Mutating a minibinder against an HxlR-type helix-turn-helix protein

The target was an HxlR-type helix-turn-helix domain-containing protein, from a family of DNA-binding regulators.

Target sequence: MRKENSTNTINKKIINNICSTAHTLSVIGGRWKPSILWLLLDNKLRYNELRKAIPGISERVLVLQLRELENDQLVKRVIFPEVPPRVEYELTPLGRSMEVMLQHMTDWGAMHRKHSSKQVKELVTEDKA

Starting binder, a helical design of 80 residues: DQEYLEFALGFAYMLLFDVENSPEPDEEAIEFLEDAIERLEEIEEKGEIDEEDEELIEELSKRLVKEIRKFERRERRARQ

Co-folded model of the target and the binder:
């Protein structure tokens, strides 16, 4: 009895954690969304500023990413109907609530990049020995 | 002037995406936006902005403002 109840509880916790993590990735996963959110932490940005700050992103991809972030209530757009018209993007309070998580992701990424560089150097040195 | 080109082009892409994906897409707006993007990209590809290009950018920009206002009215009506 105890083992069966403990196993069911553990399985539910594992499934819930995996579903929540997967949900987070479904919202902000990919190459572009974390970078967009990170850039917006400091200030609101114009569309062209975002595009220039993210090397390799196309106009169509950037528009899609920003619209999806807006639909998920993480980003808000502000339109200025001047001539020429322009659009700016900023984080909502919900989007800003991701700051701590984004910082941890950045820190881990930097650490892993450094680790990968050491492994490449060690392989090259070992071959020469 | 380069900044104005970038503003207009980015805005046109944004609006085209919104119009194409609306419940009742405005086909006339889509046609204009696709043409505007093509013309603005031709200026960007040229690498230089002359007086004729500046006039075109301004003309397209005025129409872009009309199109966003039309889109916002259509969205408001659809929600009611």

The target's site combined a charged helical surface (Asn48, Arg51, Glu59, Arg60, Val63, Arg67), the adjacent Arg46, and strands bearing Arg77, Ile79, Arg86 and Val87, joined by a proline-rich loop from Pro81 to Pro85. The binder faced it with its first and third helices.

All structures and binding effects described here were computed, not measured. Each variant was made from, and compared with, the best design so far, called the incumbent. Mutated residues belong to the binder, and their contact partners to the target.

1. F11N replaced a first-helix phenylalanine that lay against the target's Ile79, Pro85 and Arg86. The result was a large predicted loss, with no reliable model of the complex. A small polar amide probably could not cover this largely nonpolar patch.

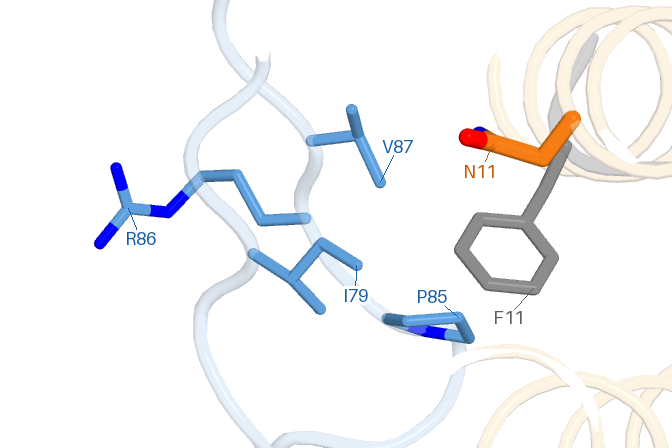
F11N beside target Ile79, Pro85, Arg86 and Val87, with the old side chain gray, the new one orange and target residues blue. In every panel, a dashed line is a polar contact in that particular model; a bond that most other predictions lack is treated as absent in the text.

2. A8I enlarged a first-helix alanine that grazed the target's Pro84 and Pro85. It was predicted to be severely damaging, leaving the binder's placement uncertain. There may have been too little room beside the prolines for a branched side chain.

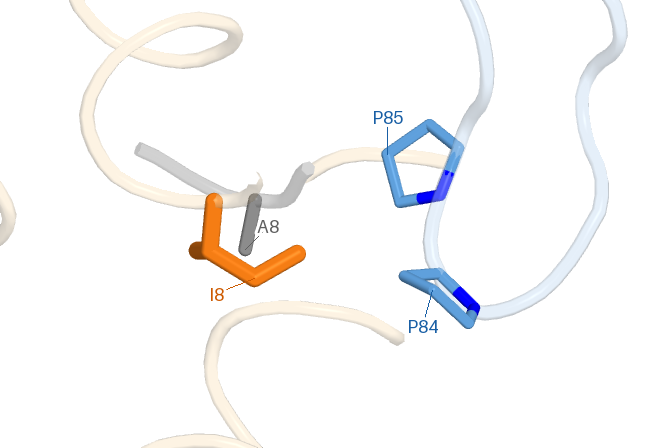
A8I near target Pro84 and Pro85.

3. L9W put tryptophan in place of a first-helix leucine that only brushed target Glu59. A large predicted loss followed, and no convincing complex emerged. So faint a contact explains little, although the bulky ring may have crowded its surroundings.

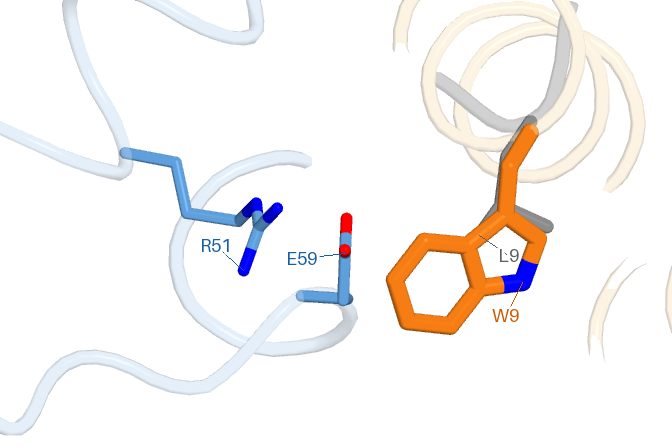
L9W with target Arg51 and Glu59.

4. L9I exchanged the same leucine, at the edge of target Glu59, for its isomer. This was predicted to be tolerated, with no real change, and the incumbent stayed. Ile9 kept the faint contact, suggesting that size mattered more here than branching.

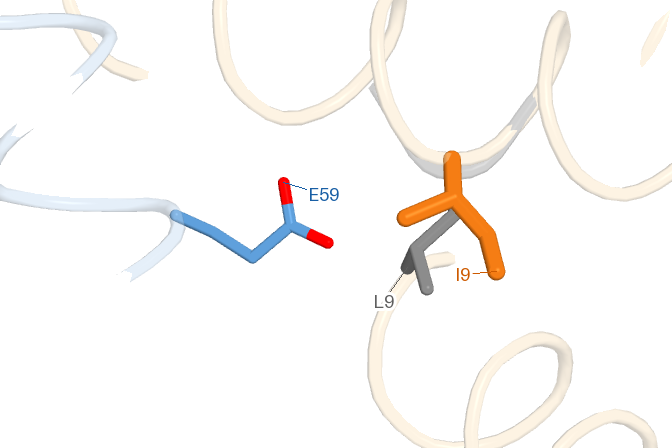
L9I next to target Glu59.

5. F11M substituted methionine for the ring resting on target Ile79, Pro85 and Arg86. The mutation was predicted to be highly damaging and gave no dependable pose. Since asparagine had fared similarly, the patch seemed to need a broad, rigid ring, not merely a hydrophobic group.

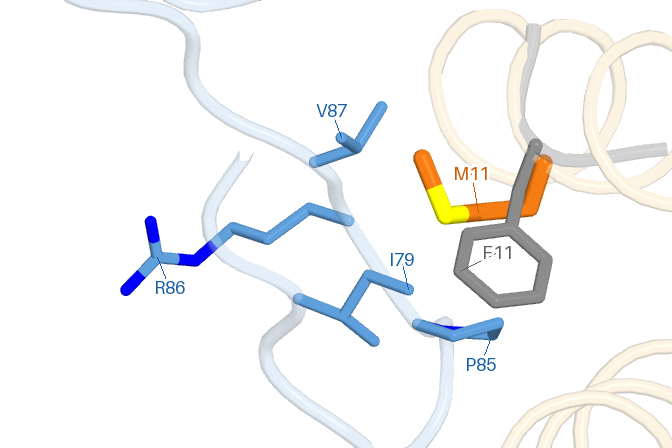
F11M, superposed on the incumbent's pose, with target Ile79, Pro85, Arg86 and Val87.

6. D18T removed a first-helix carboxylate that formed salt bridges with the target's Arg67 and Arg77. The predicted loss was large, and the binder could not be placed with confidence. Neutral threonine presumably left both positive charges without this partner.

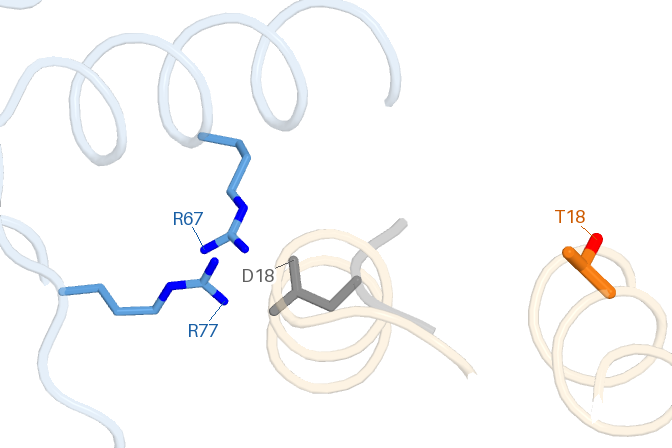
D18T, overlaid on the incumbent's pose, near target Arg67 and Arg77.

7. E6L, F7L and L9F altered the first helix together. Glu6 had hydrogen-bonded to target Asn48 and paired with Lys52, Phe7 had contacted Arg46, Asn48, Pro84 and Arg86, and Leu9 had skimmed Glu59. The combination brought a large predicted loss and no trustworthy complex. Lost polar bonds or added bulk at position 9 might have contributed, but no mutation could be singled out.

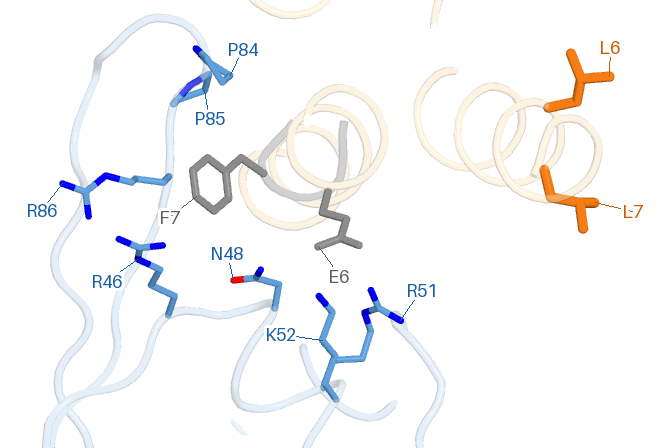
F7L and E6L, superposed on the incumbent's pose, among target Arg46, Asn48, Lys52, Pro84 and Arg86.

8. V65R introduced arginine into the third helix, where valine nestled against target Pro81 and Pro85. It was predicted to be strongly damaging, with the binding mode unresolved. A long, charged side chain was probably a poor match for these nonpolar rings.

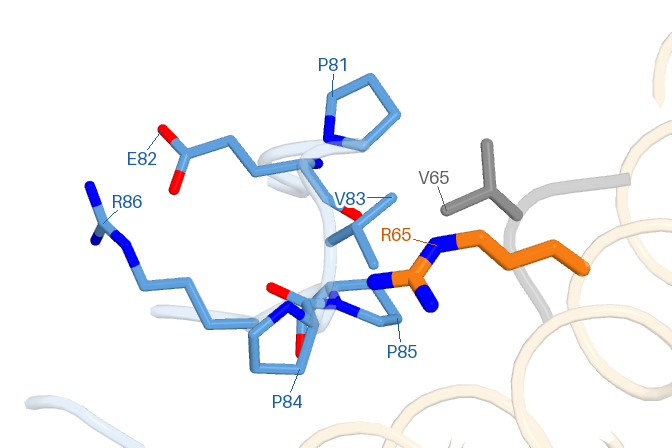
V65R, overlaid on the incumbent's pose, beside the target segment from Pro81 to Arg86.

9. D18V, V65E and I68M changed the aspartate bridging target Arg67 and Arg77, the valine against Pro81 and Pro85, and a third-helix isoleucine touching Ile79. This variant showed a large predicted loss and lacked a credible pose. That fitted the earlier results at positions 18 and 65, but left the effect of Met68 unknown.

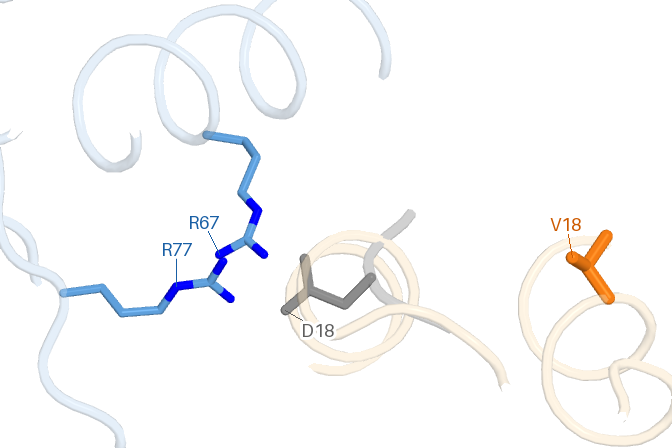
D18V, superposed on the incumbent's pose, with target Arg67 and Arg77.

10. E44R reversed the charge of a second-helix residue that had no persistent target contact. It produced a predicted gain and became the incumbent. Arg44 formed a salt bridge with target Glu59, which probably outweighed its closeness to the like-charged Arg51. Elsewhere, binder Glu41 came near Glu59, Glu6 lost its hydrogen bond to Asn48 and its bridge to Lys52, and Val65 lost contact with Pro81.

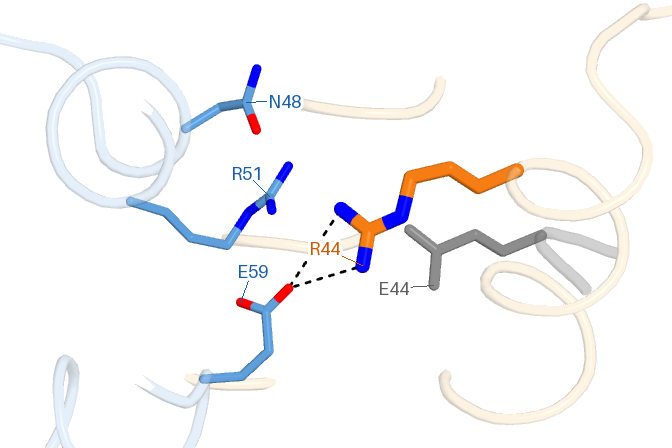
E44R with target Asn48, Arg51 and Glu59.

11. F7D placed an acid where phenylalanine now lay against target Arg46, Pro84 and Arg86. It was predicted to be advantageous and was carried forward alongside E44R. Asp7 made a salt bridge with Arg46 and still touched Arg86, so charge pairing apparently suited this spot better than a ring did. Binder Val65 and Ile68 regained contact with Pro81 and Ile79, respectively, while Glu6 replaced Glu41 as the binder acid close to Glu59.

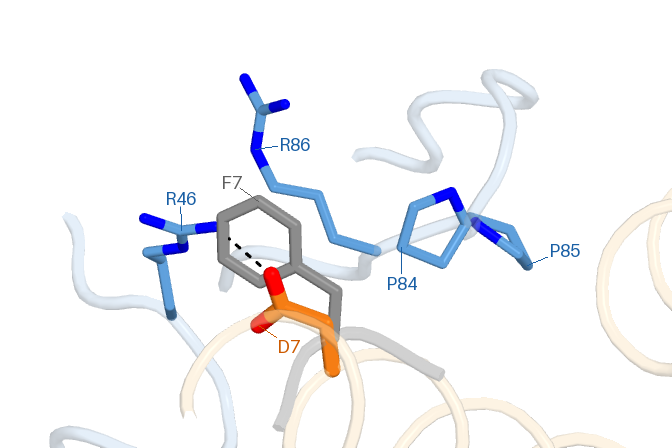
F7D among target Arg46, Pro84, Pro85 and Arg86.

12. Y4D, F17D and I68Y replaced a tyrosine on target Pro84, a phenylalanine against Val63, Leu64 and Arg67, and the isoleucine on Ile79. Together they gave a predicted gain, and all three entered the incumbent. Asp4 still touched Pro84, and Tyr68 still touched Ile79. Asp17 gave up Leu64, kept Val63 and took over the Arg67 salt bridge from binder Asp18. Binder Glu41, instead of Glu6, again lay near Glu59. Added negative charge plausibly suited the arginine-rich site, although the individual contributions were not separated.

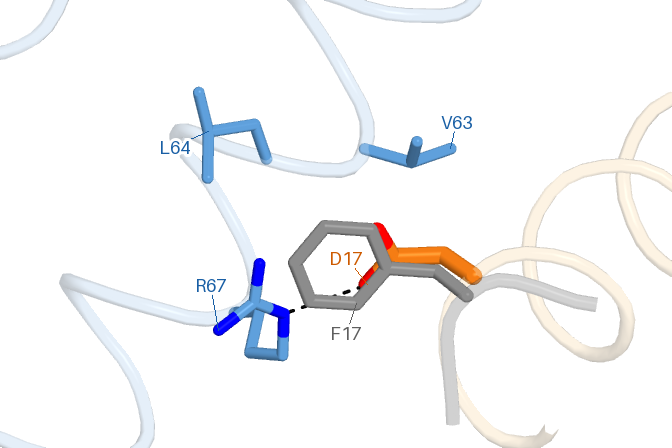
F17D beside target Val63, Leu64 and Arg67.

13. E55A trimmed a third-helix glutamate that made no lasting contact with the target. It was predicted to be tolerated, with essentially no effect, and was not kept. Alanine likewise made no contact, as expected away from the interface.

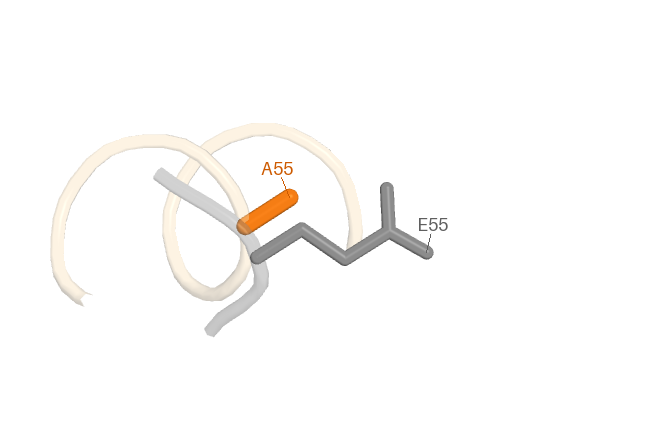
E55A, with no target residue near enough to be drawn.

14. E6R, D7F and Y68Q were combined. Glu6 now touched target Asn48 and paired with Arg51, Asp7 paired with Arg46 and touched Arg86, and Tyr68 rested on Ile79. A large predicted loss resulted, with no reliable bound arrangement. Removing two acids and adding a positive charge among the target's arginines was a plausible cause, but Gln68 may also have contributed.

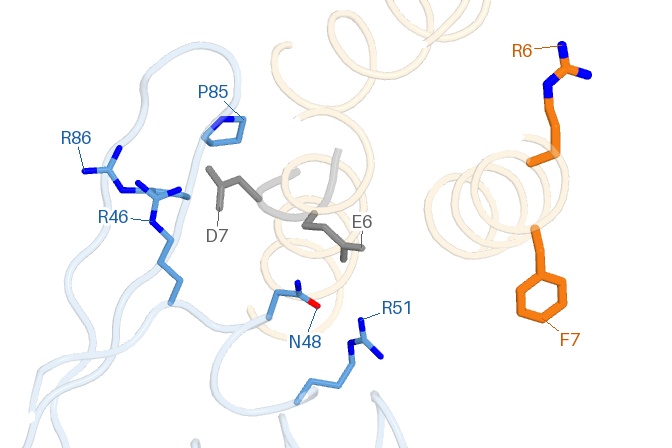
D7F and E6R, overlaid on the incumbent's pose, with target Arg46, Asn48, Arg51, Pro85 and Arg86.

15. R44L removed the arginine that paired with target Glu59 and sat near Arg51. It was predicted to be damaging, and the incumbent stood. Leu44 made no stable contact, and binder Glu41 no longer lay near Glu59. With both glutamate and leucine inferior here, the benefit of arginine probably came from its salt bridge.

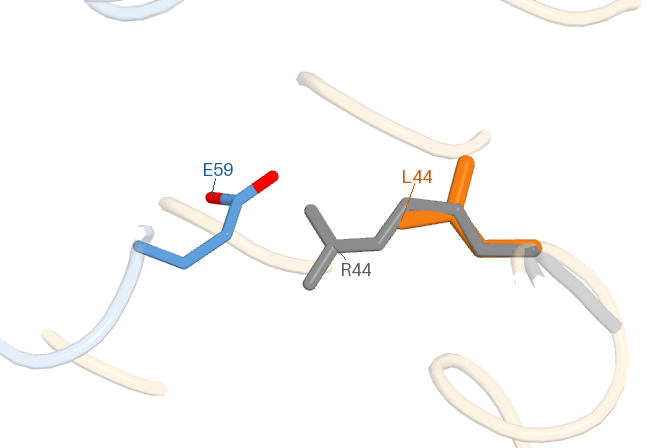
R44L near target Glu59, with the earlier binder superposed on the new pose.

16. L16Q made a polar substitution for a first-helix leucine that just reached target Arg60. The predicted effect was neutral, so the incumbent was retained. Gln16 held no regular contact, suggesting that the leucine had added little at the interface.

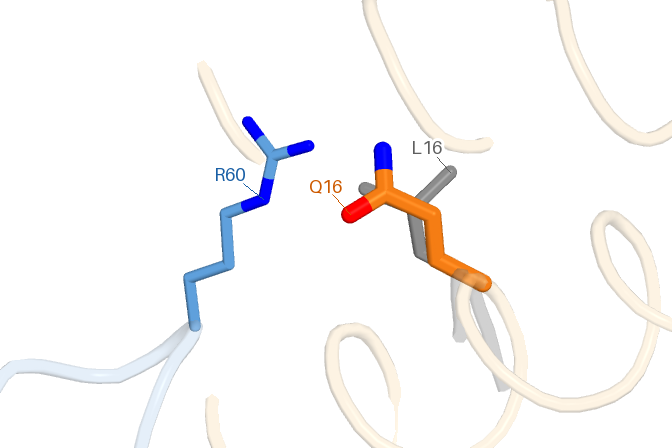
L16Q beside target Arg60.

The best design overall was variant 12, carrying Y4D, F7D, F17D, E44R and I68Y. It represented a large predicted gain over the start, and its interface was modelled with confidence.

Final sequence: DQEDLEDALGFAYMLLDDVENSPEPDEEAIEFLEDAIERLEEIREKGEIDEEDEELIEELSKRLVKEYRKFERRERRARQ

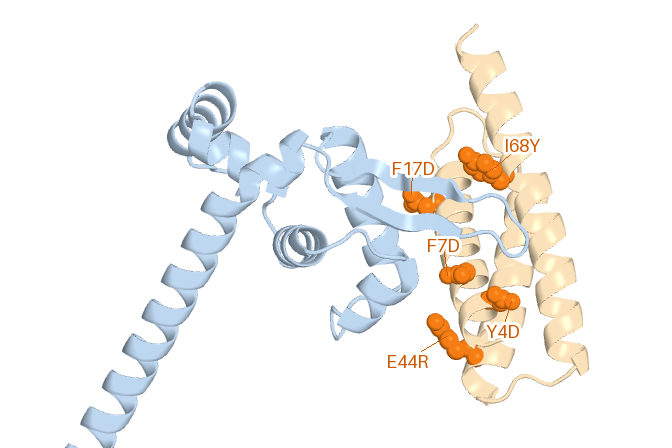
The whole final complex, with the target pale blue, the binder pale orange and side chains differing from the start as orange spheres.

The predictions favored a binder with a nonpolar center flanked by matched charges. At the center, they favored aromatic Phe11 against target Ile79 and Pro85, small Ala8 beside the prolines, and compact Val65 against Pro81 and Pro85. Binder Met14, never varied, and Tyr68, never tested alone, also covered Ile79.

Around that center, the models favored acids facing the target's arginines: Asp7 for Arg46 and Asp18 for Arg77, with less direct support for Asp17 at Arg67 and Glu6 at Arg51. Target Glu59 called for the opposite charge, supplied by Arg44. Binder positions 16 and 55 accepted the changes tried. The predictions argued against bulk at positions 8 and 9, loss of the ring at 11, charge at 65, and neutral side chains at 18 or 44.